Researcher: The target is a cytochrome b5 heme-binding domain-containing protein from Saccharomycetales: MLGGVLLLNALLSYWFTSDTTWGYHGKYINWRFFKHQFSPKLSLTLSELAKYDGSDGGQILLAINGSVYDVSSNRDIYGPKGTYHSLVGKDAARVYVTGCFRKSDEYTHDLRGLDAEECERDIKSWQKFFHNHRDYWYVGQVELNYDFPENPPEPCQHIKFPG

The starting minibinder is: GEEDLEDVLRDVLSIAKKKSPELREKLVKIFSAFLDADESQKEELISLAYELAGDFRDEVAMAFFLLRKMPKKEAKEVLEKFA

Modelled complex:
């Protein structure tokens, strides 16, 4: 009985709006999102995460300050030849704060030397973007290693201010 | 920096132009308005751009991130190269 009401409602919505949800296109009706909500969450090491780089058509994962997201649906930009491939298979939290995408040493989770409030703001903003993205989903956590070199990456010199 | 913003803008606006010249022009206007907007208006402009972009939403998000990071005057100078 309940299933019949939902089916009828979807048919009426489609009849009047050409959409089975009266215009609702949120993440919750995406079958891939629904399937992933019931999947076990991963707990990875950084070396395990590195294997998920989309090679051989495999799964593509990226992490932002410990939180891991599946971006496999967008191989064009995250796959082996994608513009943003440098972000995958690792936790590059630092570059999500600094925006210095041309510096290879910025692709790390080493946040030393950065403003703590900027880090919190920008990391949370990017985590929200990936978490709420229609085609991406949170899949678990990566254990972060804090055995960094003595000094953090040099400050970004690419941002120029007048004067 | 400026080079990073220019790279990202070139990429996202090239994608938009391939879909339609009108979409490219809309995004340029949205990015331009973003620089002068208050925080409430910024959220609306981001939402509008995401709807317009659809499958290249990540590239648009990167553009807004860099526009937010740069001083307004410098960001405007870079954006004018694409006007």
């Amino acid at each position: 009985m309940l299933g019949g009401v939902l089916l009828l409602n979807a048919l009426l919505s489609y009849w009047f709006t050409s959409d089975t949800t009266w215009g609702y296109h949120g993440k919750y009706i995406n079958w891939r999102f629904f399937k992933h909500q019931f999947s076990p969450k991963l707990s990875l090491t950084l070396s395990e995460l590195a294997k998920y780089d989309g090679s051989d058509g495999g799964q593509i994962l990226l992490a932002i300050n410990g939180s891991v997201y599946d971006v496999s649906s967008n191989r064009d930009i995250y796959g082996p030849k994608g513009t943003y491939h440098s972000l995958v298979g690792k936790d590059a939290a630092r570059v999500y704060v600094t925006g210095c995408f041309r510096k290879s040493d910025e692709y790390t989770h080493d946040l030393r030397g950065l403003d703590a409030e900027e880090c919190e703001r920008d990391i949370k903003s990017w985590q929200k973007f990936f978490h709420n993205h229609r085609d991406y989903w949170y899949v678990g956590q990566v254990e972060l290693n804090y055995d960094f070199p003595e000094n953090p990456p040099e400050p970004c010199q690419h941002i120029k201010f007048p004067g | 920096g400026e080079e990073d913003l220019e790279d990202v803008l070139r990429d996202v606006l090239s994608i938009a132009k391939k879909k339609s010249p009108e979409l490219r022009e809309k995004l340029v206007k949205i990015f331009s308005a973003f620089l002068d907007a208050d925080e409430s208006q910024k959220e609306e402009l981001i939402s509008l751009a995401y709807e317009l972009a659809g499958d290249f939403r990540d590239e648009v998000a990167m553009a807004f991130f860099l526009l937010r990071k740069m001083p307004k005057k410098e960001a405007k100078e870079v954006l004018e190269k694409f006007a």

Every structure and binding effect here is predicted rather than measured.

Take binder tyrosine 50 to isoleucine and aspartate 58 to leucine. Both original residues touch target Phe129, and Asp58 hydrogen-bonds to target Tyr78, His133 and Tyr136. How does binding shift, if at all?

Modeller: Predicted binding shifts sharply downward, and the mutant cannot be placed reliably on the target. Leucine cannot make those hydrogen bonds, though either mutation could be responsible. The starting design remains the template.

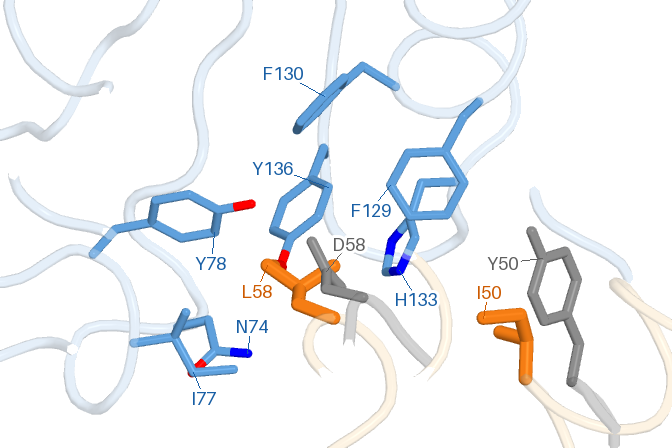
Tyrosine 50 to isoleucine and aspartate 58 to leucine, with old side chains gray, new ones orange, and target residues, including Tyr78, Phe129 and Tyr136, blue. Dashes in these pictures mark polar contacts in a single prediction; a bond that most other predictions lack is treated as absent in the text.

Researcher: Consider valine 12 to alanine and isoleucine 15 to arginine, in helix 1, where neither has steady target contact. Does that raise, lower or preserve binding?

Modeller: It raises predicted binding, and this mutant becomes the template. Arg15 grazes target Ile77, binder Val8 gains target Phe101, and binder Glu59 leaves target Tyr84. These small changes don't clearly explain the gain.

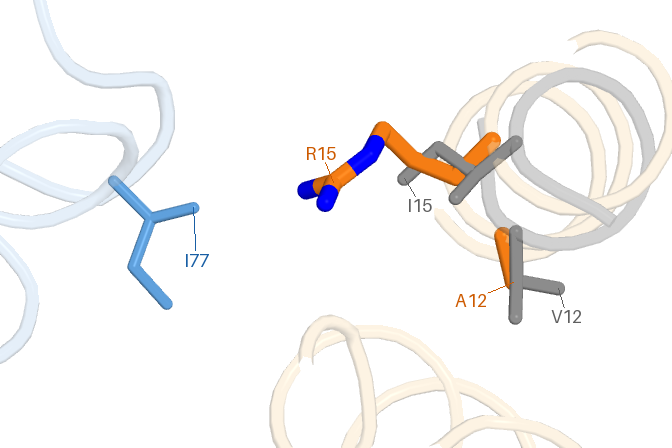
Valine 12 to alanine and isoleucine 15 to arginine, with target Ile77.

Researcher: In helix 4, binder Arg57 rests on target Phe129 and Glu59 on target Ile77. With arginine 57 to methionine and glutamate 59 to alanine, does the binder hold on as well?

Modeller: Yes, and even better in the prediction, so both mutations join the template. Met57 lies against target Phe129 and His133, while Ala59 skims target Ile77 and Tyr84. Binder Asp11 and Arg15 gain hydrogen bonds to target Thr83 and the Asp76 backbone, respectively. Uncharged side chains may suit this largely aromatic surface.

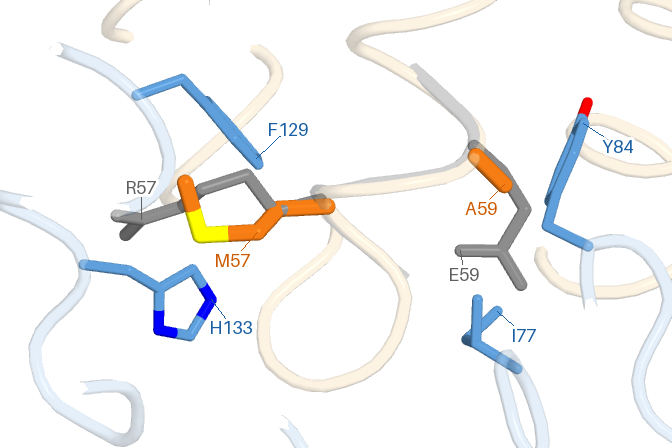
Arginine 57 to methionine and glutamate 59 to alanine, with target Ile77, Tyr84, Phe129 and His133.

Researcher: Predict how affinity shifts with alanine 61 to glutamate and phenylalanine 65 to leucine. Ala61 touches target Trp126 and Phe129; Phe65 sits among target Tyr96, Val97, Gly99, Phe101 and Trp126.

Modeller: Neither direction; predicted affinity is about unchanged, and the template stays. Glu61 keeps alanine's partners and Leu65 loses only Val97, so it probably fills the hydrophobic site adequately. The binder also picks up target His158.

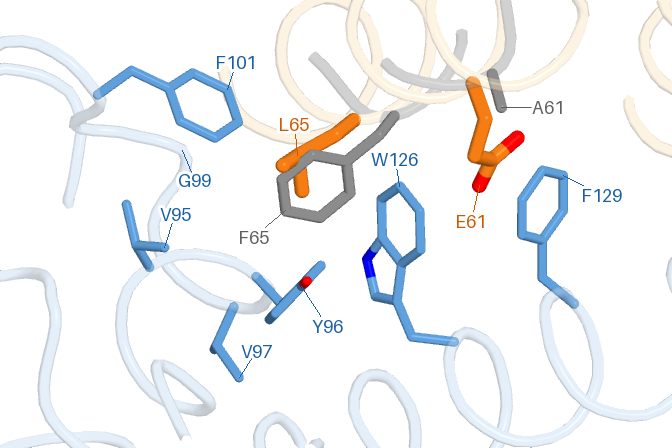
Alanine 61 to glutamate and phenylalanine 65 to leucine, with target Tyr96, Phe101, Trp126 and Phe129.

Researcher: Would reverting arginine 15 to isoleucine and methionine 57 to arginine help or hurt? Arg15 now forms a salt bridge with target Asp76 and hydrogen-bonds to its backbone and Thr83; Met57 touches target Phe129 and His133.

Modeller: It is predicted to hurt badly. Arg57 keeps methionine's partners, but Ile15 only brushes target Ile77, and binder Phe65 loses target Phe101. Losing Arg15's polar links is a plausible cause, though not an isolated one.

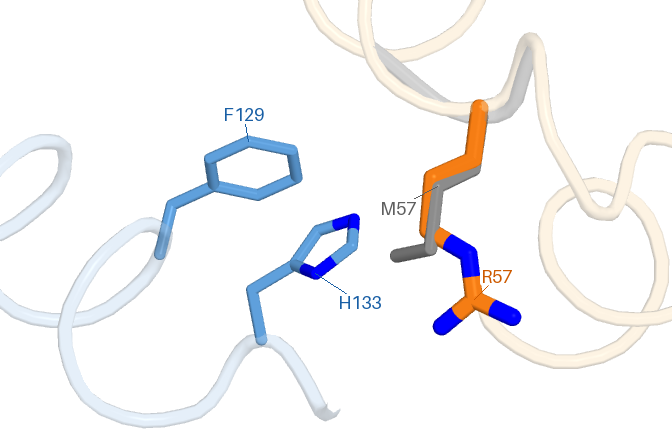
Methionine 57 to arginine, with target Phe129 and His133.

Researcher: Suppose the template takes aspartate 11 to asparagine and aspartate 58 to leucine. Asp11 hydrogen-bonds to target Thr83, and Asp58 to target Tyr78 and Tyr136. What happens?

Modeller: Modelled binding weakens greatly. Asn11 keeps its bond, whereas Leu58 sits among the aromatic rings without hydrogen bonds, and binder Phe65 loses target Gly99 and Phe101. The tyrosine hydroxyls probably need a polar partner.

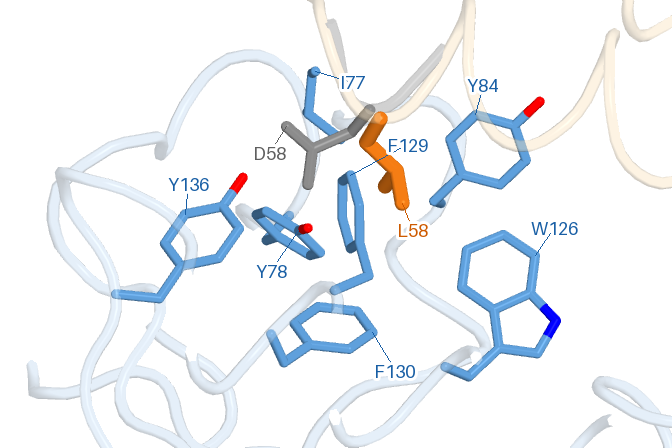
Aspartate 58 to leucine, with target Ile77, Tyr78, Tyr84, Phe129 and Tyr136.

Researcher: How does binding shift, if at all, with arginine 15 to leucine and methionine 57 to serine? Arg15 engages target Asp76 and Thr83, and Met57 target Phe129 and His133.

Modeller: It shifts far downward in the prediction. Leu15 has no lasting contact, Ser57 hydrogen-bonds to His133 but leaves Phe129, and binder Asp11 loses its bond to Thr83. Lost polar links and lost packing may both contribute.

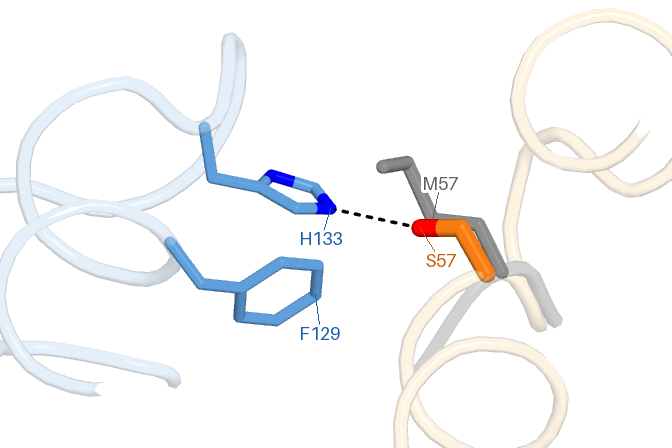
Methionine 57 to serine, with target Phe129 and His133.

Researcher: Consider aspartate 58 to proline and alanine 59 to glycine. Asp58 bonds to target Tyr78 and Tyr136, and Ala59 skims target Ile77 and Tyr84. Is binding raised, lowered or preserved?

Modeller: Predicted binding is lowered severely, with no dependable bound arrangement. Proline and glycine both tend to destabilize helices, which may compound the loss of the carboxylate.

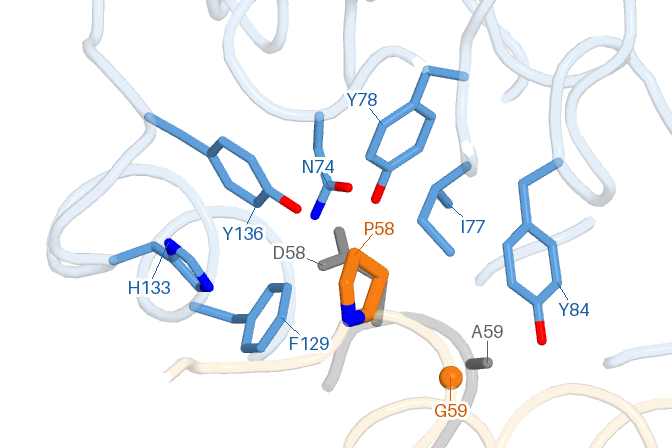
Aspartate 58 to proline and alanine 59 to glycine, with target Ile77, Tyr78, Tyr84 and Tyr136.

Researcher: Arginine 15 to lysine and aspartate 58 to glutamate keep both charges. Arg15 bonds to target Asp76 and Thr83, and Asp58 to target Tyr78 and Tyr136. Does this mutant hold on as well?

Modeller: No, it is expected to hold on far less well. Glu58 keeps the tyrosine bonds but no longer rests on target Ile77. Lys15 finds no steady partner, and binder Glu3 and Asp4 lose contacts along target Cys100 to Arg102. Side-chain length and shape seem to matter beyond charge.

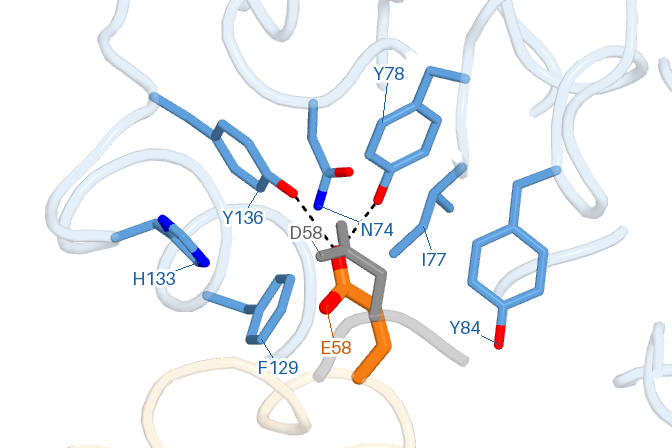
Aspartate 58 to glutamate, with target Tyr78, Tyr84, Phe129 and Tyr136.

Researcher: Predict how affinity moves with aspartate 7 to asparagine and aspartate 58 to asparagine. Asp7 forms a salt bridge with target Arg102, and Asp58 bonds to those same tyrosines.

Modeller: Downward; computed affinity drops steeply. Asn7 only grazes Arg102, Asn58 keeps the tyrosine bonds, and binder Met57 loses target His133. Negative charge probably matters at one or both positions.

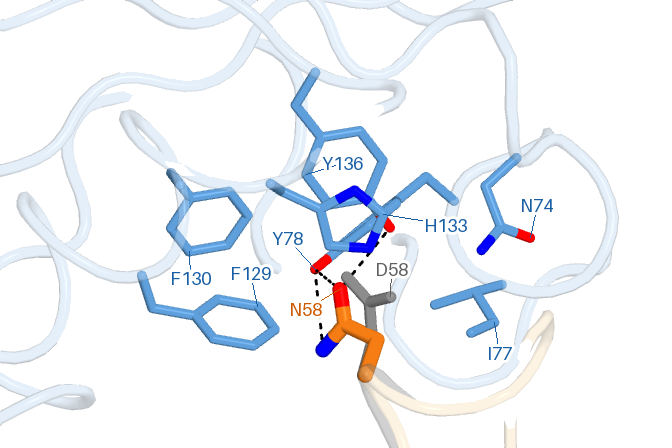
Aspartate 58 to asparagine, with target Ile77, Tyr78, Phe129 and Tyr136.

Researcher: Would valine 8 to leucine and phenylalanine 65 to arginine help or hurt? Val8 touches target Tyr84 and Phe101, and Phe65 fills the site between target Tyr96, Phe101 and Trp126.

Modeller: They hurt predicted binding. Leu8 keeps valine's partners, but Arg65 turns to hydrogen-bond with target Ser125, retaining only Trp126 from the old site. Binder Leu66 also loses Phe101. A charge likely suits this hydrophobic patch poorly.

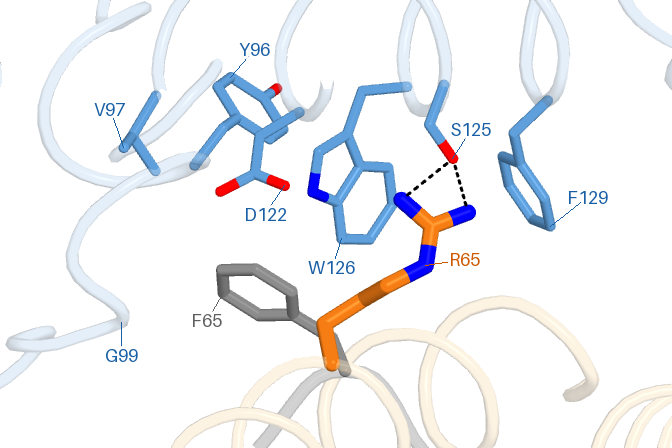
Phenylalanine 65 to arginine, with target Tyr96, Ser125 and Trp126.

Researcher: Suppose leucine 66 to glutamate and lysine 69 to arginine are introduced. Leu66 touches target Gly99 and Phe101; Lys69 pairs with target Glu118 and Asp122 and bonds to the Val97 backbone. What happens?

Modeller: Binding is predicted to weaken greatly, and no trustworthy complex emerges. Glutamate may be costly against a nonpolar surface, or arginine may not fit lysine's site.

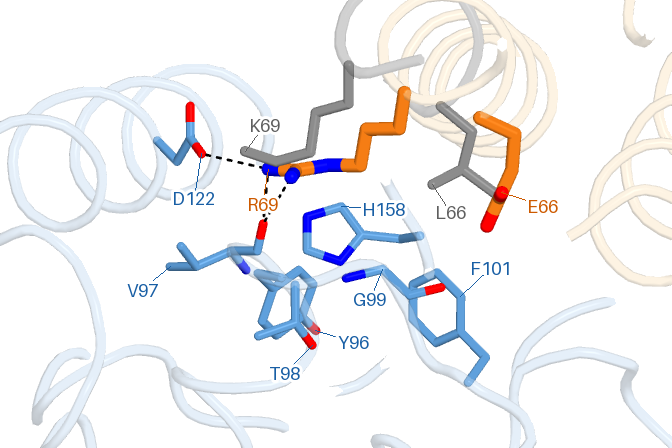
Leucine 66 to glutamate and lysine 69 to arginine, with target Val97, Gly99, Phe101 and Asp122.

Researcher: Can you tell me how binding shifts, if at all, with aspartate 58 to glycine and alanine 59 to methionine? Asp58 bonds to target Tyr78 and Tyr136, while Ala59 brushes target Ile77 and Tyr84.

Modeller: Computed binding shifts strongly downward, leaving the binder's placement uncertain. Glycine offers the tyrosines no side chain, and methionine might crowd its neighbours.

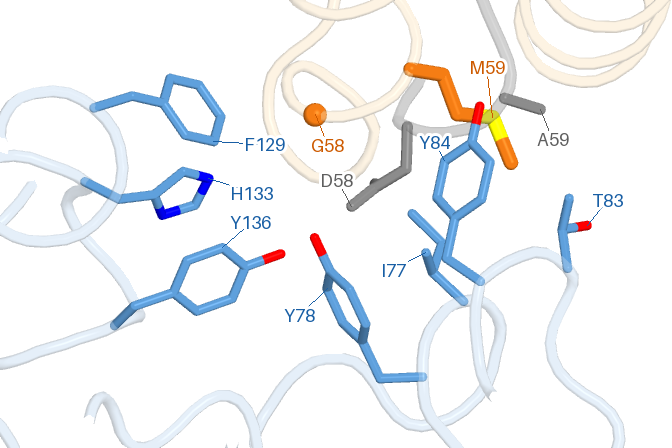
Aspartate 58 to glycine and alanine 59 to methionine, with target Ile77, Tyr78, Tyr84 and Tyr136.

Researcher: Consider glutamate 3 to glycine and aspartate 55 to alanine. Glu3 forms a salt bridge with target Arg102, and Asp55, in a loop, bonds through its backbone to target Asn74. Does this raise, lower or preserve binding?

Modeller: It roughly preserves predicted binding, and the template stays. Ala55 keeps the backbone bond. Gly3's backbone bonds to Arg102, which binder Asp4 now also leans on, perhaps offsetting the lost salt bridge.

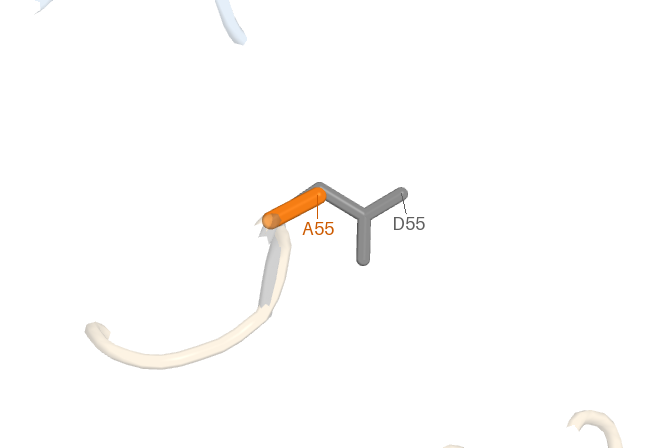
Aspartate 55 to alanine, with no target residue near enough to draw.

Researcher: Binder Asp7 pairs with target Arg102, and Glu74, in helix 5, grazes target Lys160. With aspartate 7 to lysine and glutamate 74 to arginine, does the binder hold on as well?

Modeller: No, it is predicted to hold on less well. Lys7 hardly meets Arg102, Arg74 has no steady partner, and binder Phe65 loses target Phe101. Both new positive charges sit near positive target residues, so repulsion is plausible.

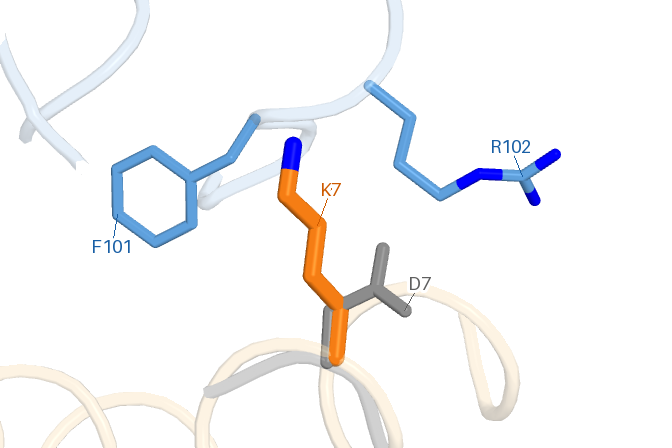
Aspartate 7 to lysine, with target Phe101 and Arg102.

Researcher: Predict how affinity shifts with glycine 1 to asparagine and aspartate 58 to tyrosine. Gly1 brushes target Gln157, and Asp58 bonds to target Tyr78 and Tyr136.

Modeller: Downward; predicted affinity falls sharply, without a credible docked structure. Tyrosine may be too bulky for aspartate's site, though its effect isn't separated from Asn1's.

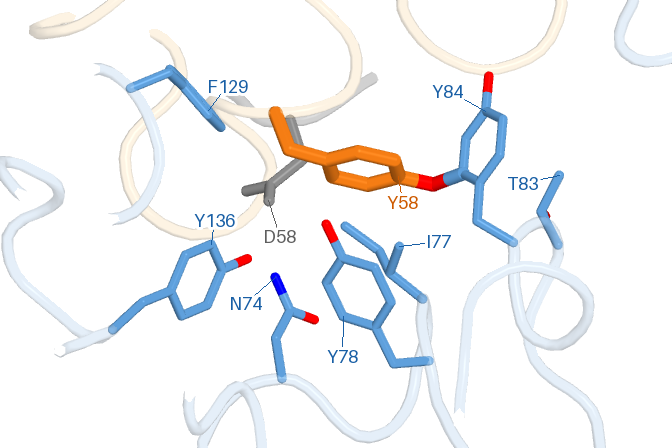
Aspartate 58 to tyrosine, with target Ile77, Tyr78, Phe129 and Tyr136.

Researcher: Which design comes out best overall?

Modeller: The template carrying valine 12 to alanine, isoleucine 15 to arginine, arginine 57 to methionine and glutamate 59 to alanine. It is predicted to bind far better than the start, with a confidently modelled interface: GEEDLEDVLRDALSRAKKKSPELREKLVKIFSAFLDADESQKEELISLAYELAGDFMDAVAMAFFLLRKMPKKEAKEVLEKFA

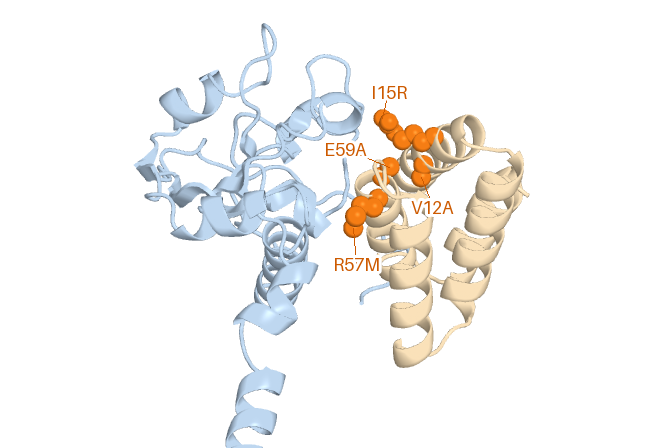
The final complex, with the target pale blue, the binder pale orange and the mutated side chains as orange spheres.

Researcher: What does this target want from a binder?

Modeller: The predictions favor a hydrophobic face on helix 4, with binder Met57, Ala61, Met62, Phe65 and Leu66 covering the target's aromatic surface around Phe101, Trp126 and Phe129. Leucine at 65 with glutamate at 61 is tolerated.

Around that face they favor specific charged residues: binder Asp58 for target Tyr78 and Tyr136, Arg15 for target Asp76 and Thr83, Asp7 for target Arg102, and Lys69 for target Glu118 and Asp122. The binder's acidic side chains at 3 and 55 appear dispensable.

Because the mutations come in pairs, individual roles are inferred. Still, every mutant replacing Asp58 or Arg15 fares far worse, even with the charge conserved. The predictions also argue against charges at binder positions 65 and 66, helix breakers in helix 4, and positive side chains facing target Arg102 or Lys160.